The target is an antibiotic biosynthesis monooxygenase from Actinomycetes. The site bound here spans a helical surface rich in charged residues, a neighbouring strand and nearby loops.

Target sequence: MSVRIVLEMRVLDSCEPADFLREWDNVSKAVATFSGNLGQALGRSLLDDRIFFVTSDWIDEPSFRAFETSERQDELTAGLRSLRASARMNVQQILIEHKGDRP

The starting binder is an antibody Fv: VH: QVQLVESGGGLIQPGGSLRLSCAASGFTISKVDLSWVRQAPGKGLEWVSVIWALGRTNYADSVKGRFTISRDNSKNTLYLQMNSLRAEDTAVYYCARLQGYFELFRYWGQGTLVTVSS VL: QSALTQPPSASGSPGQSVTISCTGTSSDFDDDSYFSWYQQHPGKAPKLMIYEDSERLSGVPDRFSGSKSGNTASLTVSGLQAEDEADYYCSSYVFSLRAWVFGGGTKLTVL

Predicted starting complex, target first:
């Protein structure tokens, strides 16, 4: 069963939003090359514009954990990690998913 | 493979200064977060300082103003400059490389002993 | 005094289970805090065992398990073996302080 990671990050007050977006875009492209990655999205909270949510989908939990504990992940994410004031992660197993019928 | 080798420990009098080194191999120190963690004899672990990949530093309150973490990227070596040493600074000092995501002490050296005694 | 409180010692017989607690005593610790566990044998560097409250690092035996309830993390060692005799430390990174806190450590004795 595929898993979804939801990573909530608060960005440092000193960080320009454009710098955060650029860094995340670069990181996400590299993450997409890891075995088992199914894709990422970045959203900004409509309630607090310093809060961003990453969703990252993986073919299974072992594939995500191999990425999470890899040396390559350490080096890849160091820049992004320097821009955040806090982070919180939720790891989910996708049980049911429906596509909308109409745009 | 990740290796960290500390050196520079020894016996020093209170008020003295000492510089610890941590030679790193198997990775580039400017791309990762590095830390010093110490352990007084018979006591627990205490975080001392961090240098983040992009160069920012943070210190435990107990050492602020006395200790300076730094690195020499050309030598792939981390340093801890310790000034105004006190008896309570007596400890084994470990160099550690952090594992990303939630800032874990994943890779450790074997430590170097600093004894501050009059 | 550490802001993470552990019992100074714990013991059990081979084959039994032992649980070591770690309680955050300041407002820096809440439901969003993440705890890790380190094992240290005498004369050796600490070794990361458990991260994100309950995840075992690759190569850690499954008889080691972690959990969290509120501001208290727990390490359970089941099926105790002689080599499990060591010091155990919990830790948490406090984002707002950009600082780590370690528990005072628990000496586990296998009887």
């Amino acid at each position: 069963m595929s898993v979804r990671i939801v990573l909530e990050m608060r960005v440092l007050d000193s960080c320009e939003p454009a710098d955060f977006l650029r860094e995340w875009d670069n990181v996400s492209k590299a993450v997409a090359t890891f075995s088992g990655n199914l894709g990422q999205a970045l959203g900004r909270s409509l309630l607090d514009d310093r809060i961003f949510f990453v969703t990252s989908d993986w073919i299974d939990e072992p594939s995500f954990r191999a990425f999470e504990t890899s040396e390559r992940q350490d080096e890849l994410t160091a820049g992004l990690r320097s821009l955040r004031a806090s982070a919180r992660m939720n790891v989910q197993q996708i049980l049911i998913e429906h596509k909308g019928d109409r745009p | 493979q990740v290796q960290l080798v500390e050196s520079g420990g020894g016996l020093i009098q209170p008020g003295g200064s000492l510089r610890l080194s941590c030679a790193a191999s198997g990775f580039t120190i400017s791309k990762v977060d590095l830390s010093w963690v110490r352990q007084a004899p018979g006591k627990g672990l205490e975080w001392v300082s961090v240098i983040w990949a992009l160069g920012r530093t943070n210190y435990a309150d107990s050492v602020k103003g006395r200790f300076t973490i730094s690195r020499d990227n050309s030598k792939n070596t981390l340093y801890l400059q310790m000034n105004s040493l006190r008896a309570e600074d007596t400890a084994v000092y470990y160099c550690a490389r952090l594992q990303g995501y939630f800032e874990l002490f994943r890779y450790w050296g074997q430590g170097t002993l600093v004894t501050v005694s009059s | 005094q550490s802001a993470l409180t552990q019992p100074p010692s714990a013991s059990g017989s081979p084959g039994q289970s032992v649980t070591i607690s770690c309680t955050g005593t300041s407002s820096d610790f809440d439901d969003d805090s993440y705890f890790s566990w380190y094992q240290q044998h005498p004369g050796k560097a600490p070794k990361l065992m458990i991260y994100e409250d309950s995840e075992r690092l690759s190569g850690v035996p499954d008889r080691f398990s972690g959990s969290k309830s509120g501001n208290t993390a727990s390490l359970t060692v089941s099926g105790l073996q002689a080599e499990d005799e060591a010091d155990y430390y919990c830790s948490s990174y406090v984002f707002s302080l950009r600082a780590w806190v370690f528990g005072g450590g628990t000496k586990l004795t296998v009887l």

Binder residues carry H: or L: for the heavy or light chain, each numbered sequentially, while target residues have no prefix. All structures and outcomes are computed, not measured. Each mutant is made from and compared with the baseline, the best design so far.

H:L54 rests against G79 and S82, while L:E52 forms a salt bridge with R65 near the like-charged E68. Does H:L54→H/L:E52→Y attach better? No, it is predicted to attach far less well. No reliable pose emerges, so losing the salt bridge is only a possible cause.

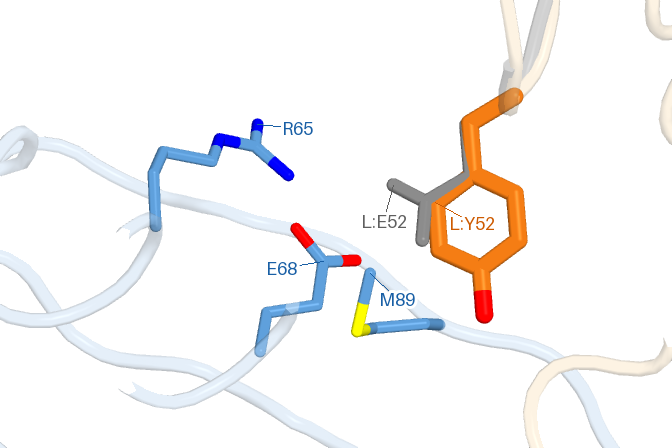
L:E52→Y is overlaid on the baseline pose near R65, E68 and M89, with the old side chain gray, the new one orange and target residues blue. These views use one predicted model apiece and draw its polar contacts as dashes; the text follows the consensus of the predictions, so the two can differ.

L:D32 pairs with R88, as L:E52 does with R65. How does L:D32→E/L:E52→Y affect complex formation? It is predicted to be strongly disfavoured. The binder again cannot be placed reliably. Suspicion falls on the shared tyrosine, though neither mutant isolates it.

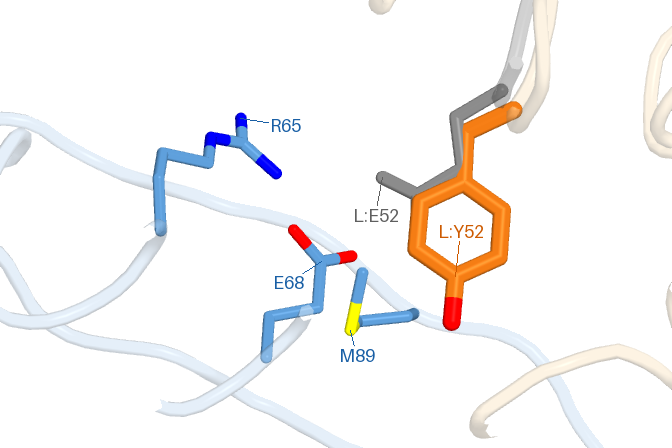
L:E52→Y is shown with R65, E68 and M89.

True or false: L:E52→D, which shortens the acidic partner of R65, weakens binding? True, predicted binding is much weaker. Aspartate keeps the salt bridge and stays near E68. Elsewhere some heavy-chain contacts appear, while H:Q99 loses its hold on T69 and D74. Glutamate's reach may matter, but the local contacts do not explain so large a loss.

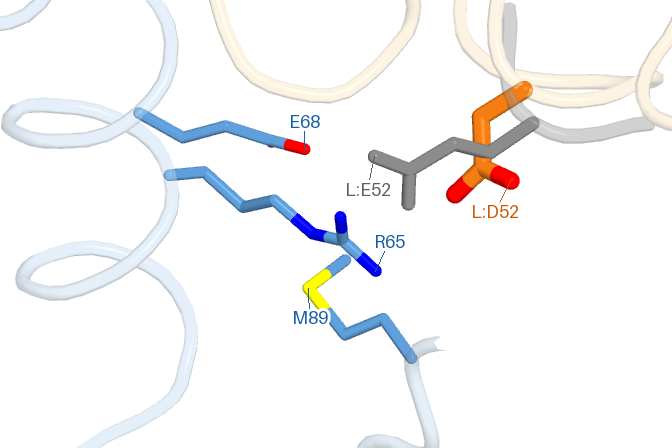
L:E52→D is shown with R65, E68 and M89.

H:L54 touches G79 and S82, and the H:G100 backbone hydrogen-bonds to D74. Does H:L54→T/H:G100→N bind more tightly or more loosely? Far more loosely, by prediction. Threonine touches only S82. Asparagine keeps the D74 bond and engages E68, but H:R106 loses its bond to T69, and L:Y34 leaves R88. A side chain at H:100 may disturb the loop, although either mutation could be responsible.

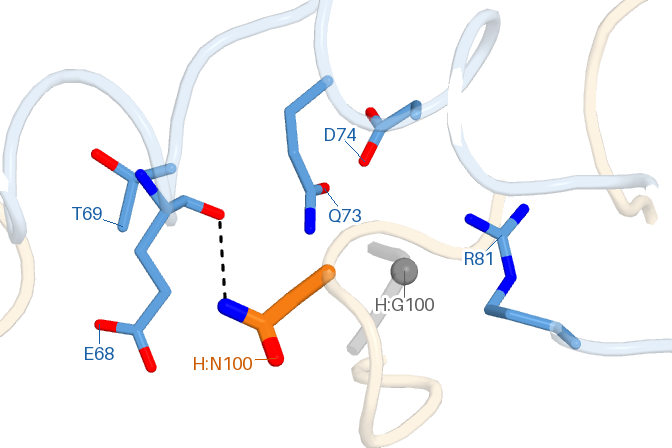
H:G100→N appears with E68, T69, Q73, D74 and R81.

H:Y101 nestles against F64, F67, E68, Q73 and M89, with a backbone bond to R84. L:E55 pairs with R65 but lies near E61. True or false: H:Y101→N/L:E55→Q no longer binds as well as the baseline? False, it is predicted to bind better and becomes the baseline. Asparagine keeps only the backbone bond, while glutamine hydrogen-bonds to R65 and lies against it. Relief of repulsion from E61 may help, and the ring seems dispensable, but the two effects cannot be separated.

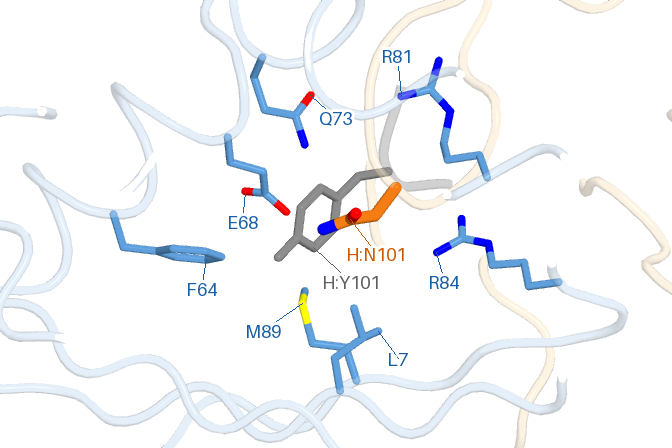
H:Y101→N appears with F64, E68, Q73, R84 and M89.

L:D32 pairs with R88, while L:Y34 leans on R88 and bonds to the M89 backbone. What does L:D32→F/L:Y34→R do to binding strength? Computed strength drops sharply. Phenylalanine touches R88 without a salt bridge, and arginine only grazes M89. Removing an acid while adding a positive charge near R88 probably suits this strand poorly.

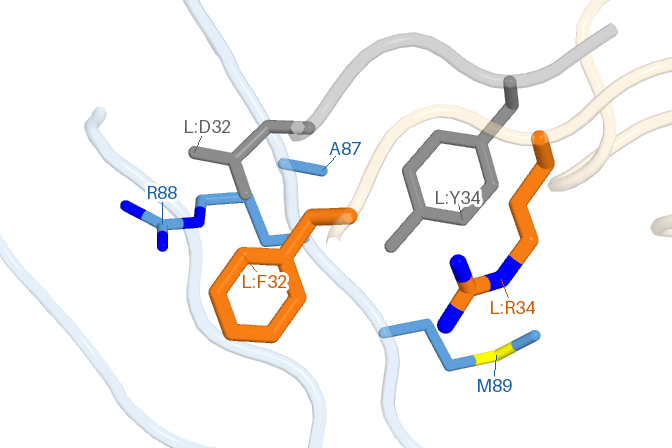
L:D32→F/L:Y34→R is shown beside A87, R88 and M89.

R81 forms a salt bridge with H:D33 and a hydrogen bond with the H:G100 backbone. Does H:D33→E/H:G100→D attach better? No, predicted attachment is far poorer. There is no dependable structure to explain why, though both mutants that replace this glycine fare badly, suggesting that the loop needs its smallness or flexibility.

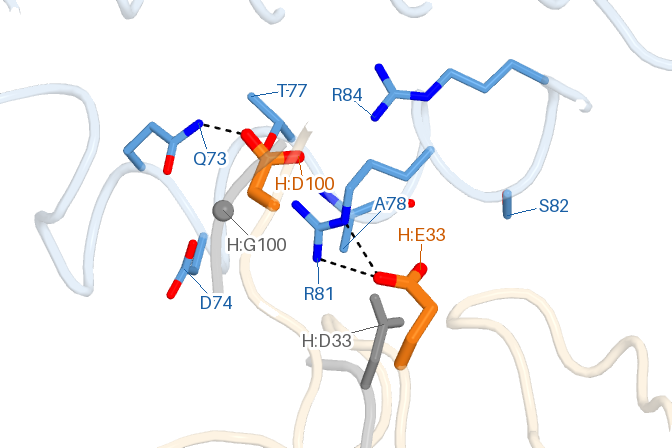
H:D33→E/H:G100→D is shown with D74, A78, R81 and R84.

H:R56 hydrogen-bonds to S14, while the framework residue L:Y51 bonds to E68 and lies against E68 and T69. What happens to complex formation with H:R56→K/L:Y51→K? It is predicted to be heavily disfavoured, and the pose is uncertain. Lysine might complement E68 in charge yet fail to replace the ring's packing, but the other mutation may also contribute.

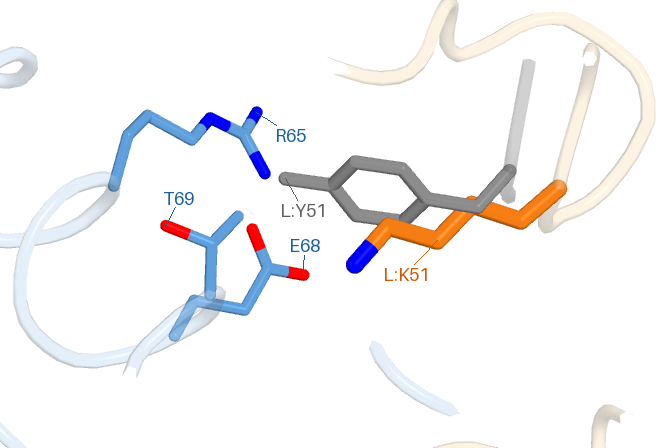
L:Y51→K appears with R65, E68 and T69.

H:R97 pairs with D74 and bonds to the E71 backbone, and L:F95 covers A85, S86 and A87. True or false: H:R97→L/L:F95→V makes a weaker binder? True, it is predicted to be much weaker. No trustworthy pose results. Losing a charge pair and shrinking the surface against the strand are both plausible causes.

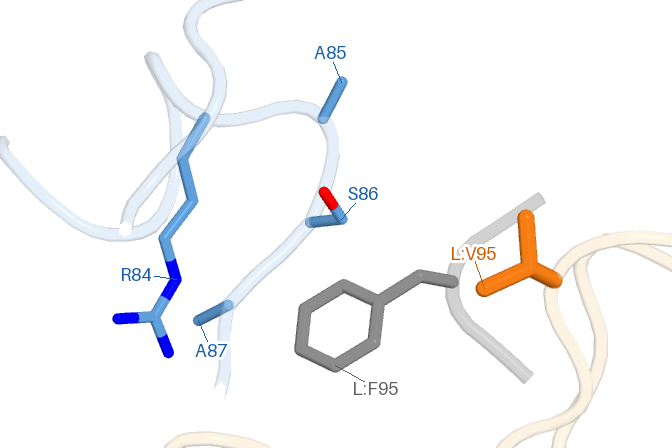
L:F95→V is overlaid on the baseline pose beside R84, A85, S86 and A87.

L:Y51 lies against E68 and T69, and L:F95 against A85 through A87. Is binding tighter or looser with L:Y51→H/L:F95→Q? Much looser, in the prediction. Histidine hardly reaches E68 and T69. Glutamine leaves A85, keeps S86 and A87, and bonds to the A87 backbone, while H:F102 loses contact with A87 and R88. The new bond apparently cannot make up for the lost aromatic packing.

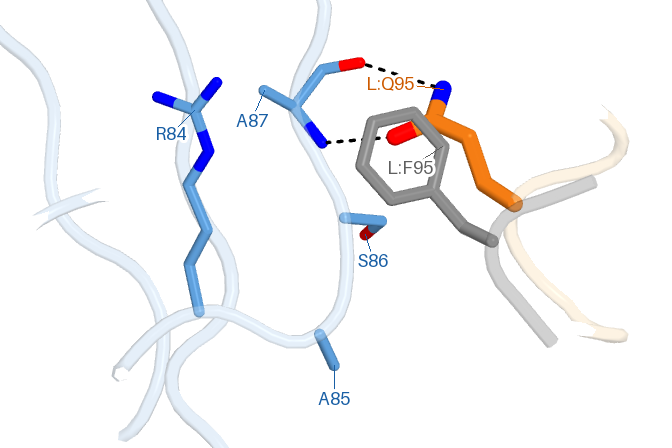
L:F95→Q is shown with R84, A85, S86 and A87.

H:Q99 touches T69 and D74 and bonds to the S70 backbone. True or false: with H:Q99→T, binding falls short of the baseline? False, predicted binding is about the same, and the baseline stays. Threonine hydrogen-bonds to D74 instead, and H:N101 gains a bond to R84, which suggests an even trade.

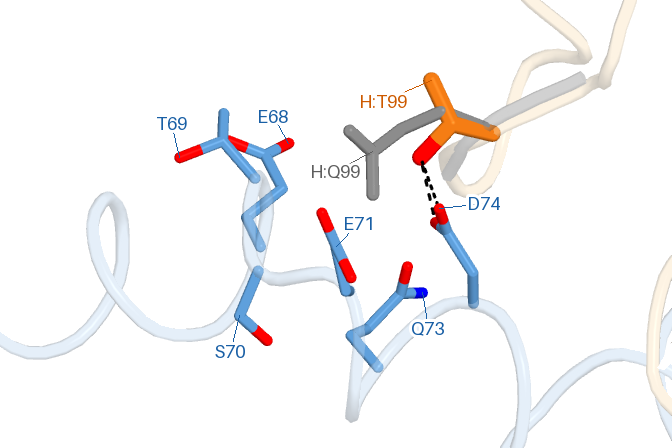
H:Q99→T appears with T69, S70, E71 and D74.

L:Y34 contacts R88 and the M89 backbone. What is the impact of L:Y34→A on binding strength? Modelled strength decreases greatly. Alanine makes no lasting contact, and H:F102 and L:F95 also lose some strand packing. The tyrosine probably steadies this whole side of the interface.

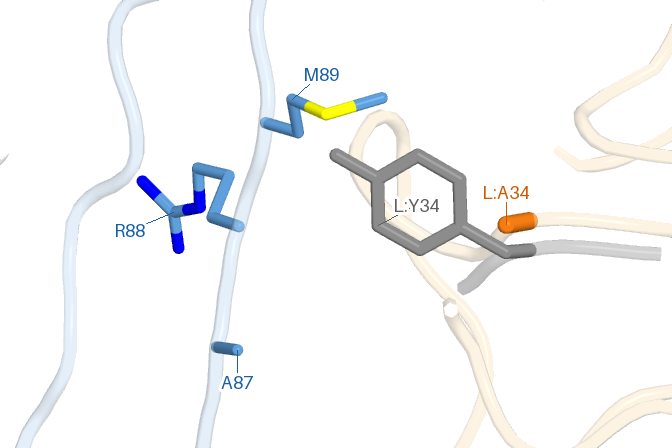
L:Y34→A is shown beside A87, R88 and M89.

H:Q99→G removes the side chain lying by T69, S70 and D74. Does the binder attach better? Yes, it is predicted to attach better, and this mutant becomes the baseline. Glycine merely brushes D74 and R81, but H:R106 gains a salt bridge with D74, H:Y107 bonds to E71, and H:N101 adds a bond to R84. Glycine may give its neighbours room or flexibility that threonine does not.

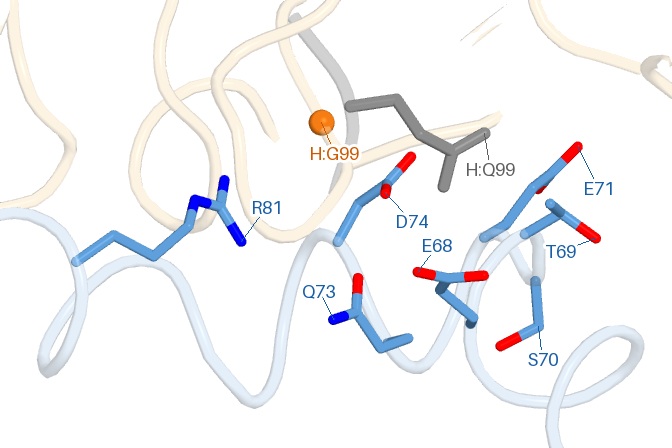
H:Q99→G appears with T69, S70, E71, D74 and R81.

H:D33 pairs with R81, while H:R106 pairs with D74, touches T69 and bonds to its backbone. How does H:D33→N/H:R106→K affect complex formation? It is predicted to be favoured, so both mutations join the baseline. Asparagine trades the salt bridge for packing on A78 and a bond to its backbone. Lysine keeps the T69 bond and D74 bridge and settles against D74. Meanwhile H:W52 meets S82 and H:R97 pairs with E71. A better fit along the helical surface is plausible, though neither mutation can be credited alone.

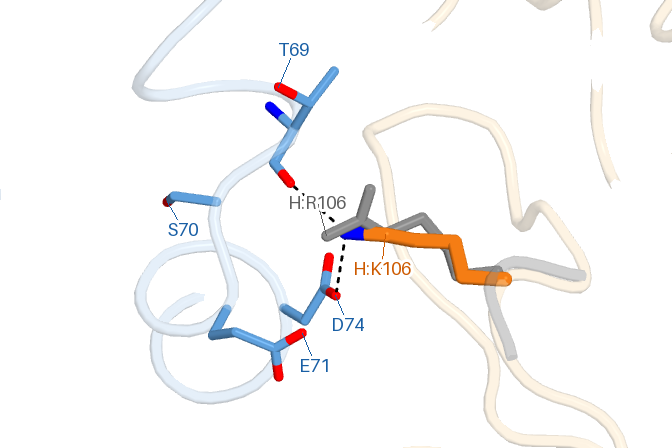
H:R106→K is shown with T69, S70, E71 and D74.

H:F102 sits against A87 and M89, and H:Y107 touches and hydrogen-bonds to E71. True or false: H:F102→G/H:Y107→H weakens binding? True, predicted binding is weaker. Histidine preserves both interactions with E71, whereas glycine has no stable contact. The missing phenyl ring is the likelier cause, although it is not tested alone.

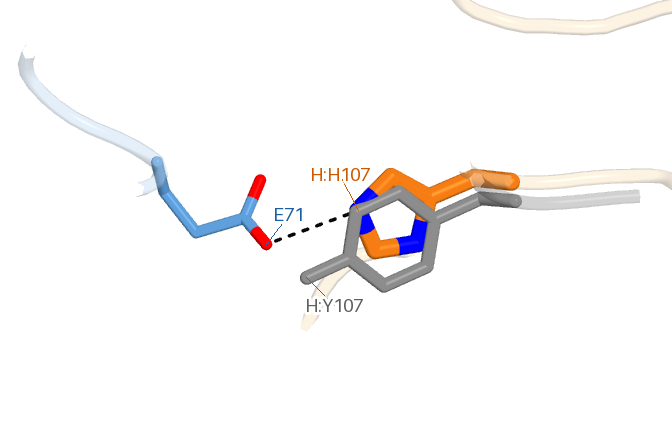
H:Y107→H appears beside E71.

The best design overall carries H:D33→N/H:Q99→G/H:Y101→N/H:R106→K/L:E55→Q and is predicted to bind far better than the starting Fv.

Its sequence is: VH: QVQLVESGGGLIQPGGSLRLSCAASGFTISKVNLSWVRQAPGKGLEWVSVIWALGRTNYADSVKGRFTISRDNSKNTLYLQMNSLRAEDTAVYYCARLGGNFELFKYWGQGTLVTVSS VL: QSALTQPPSASGSPGQSVTISCTGTSSDFDDDSYFSWYQQHPGKAPKLMIYEDSQRLSGVPDRFSGSKSGNTASLTVSGLQAEDEADYYCSSYVFSLRAWVFGGGTKLTVL

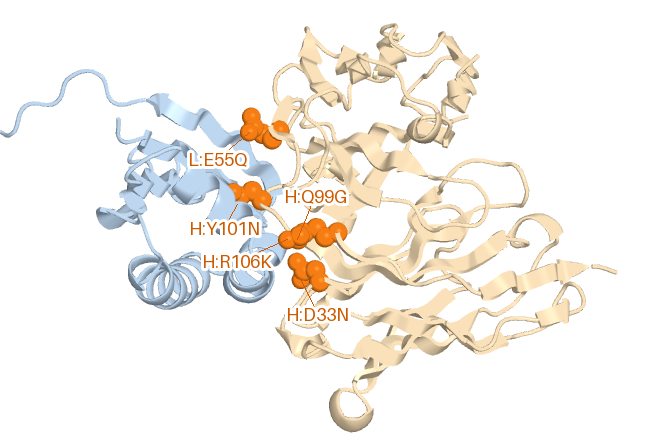
The whole final complex is shown with the target pale blue, the binder pale orange and side chains that differ from the start as orange spheres.

Against this target, the predictions favour matched charges supported by aromatic packing. Basic H:R97 and H:K106 serve the acidic patch of E71 and D74, while acidic H:E103 meets R81 and R84, L:D32 meets R88, and L:E52 meets R65. Aromatic L:Y34, L:F95 and H:F102 cover the strand from A85 to M89, and L:Y51 covers E68 and T69. In the third heavy-chain binding loop, glycine is favoured at H:99 and probably at H:100. Neutral amides suit H:33, H:101 and L:55, on the evidence of paired mutations.

The clearest things to avoid are shortening L:E52 and stripping the ring from L:Y34, since each alone sharply lowers predicted binding. Paired mutations also caution against replacing the other aromatic anchors, giving H:100 a side chain, removing the charge of H:R97, or placing a positive charge beside R88.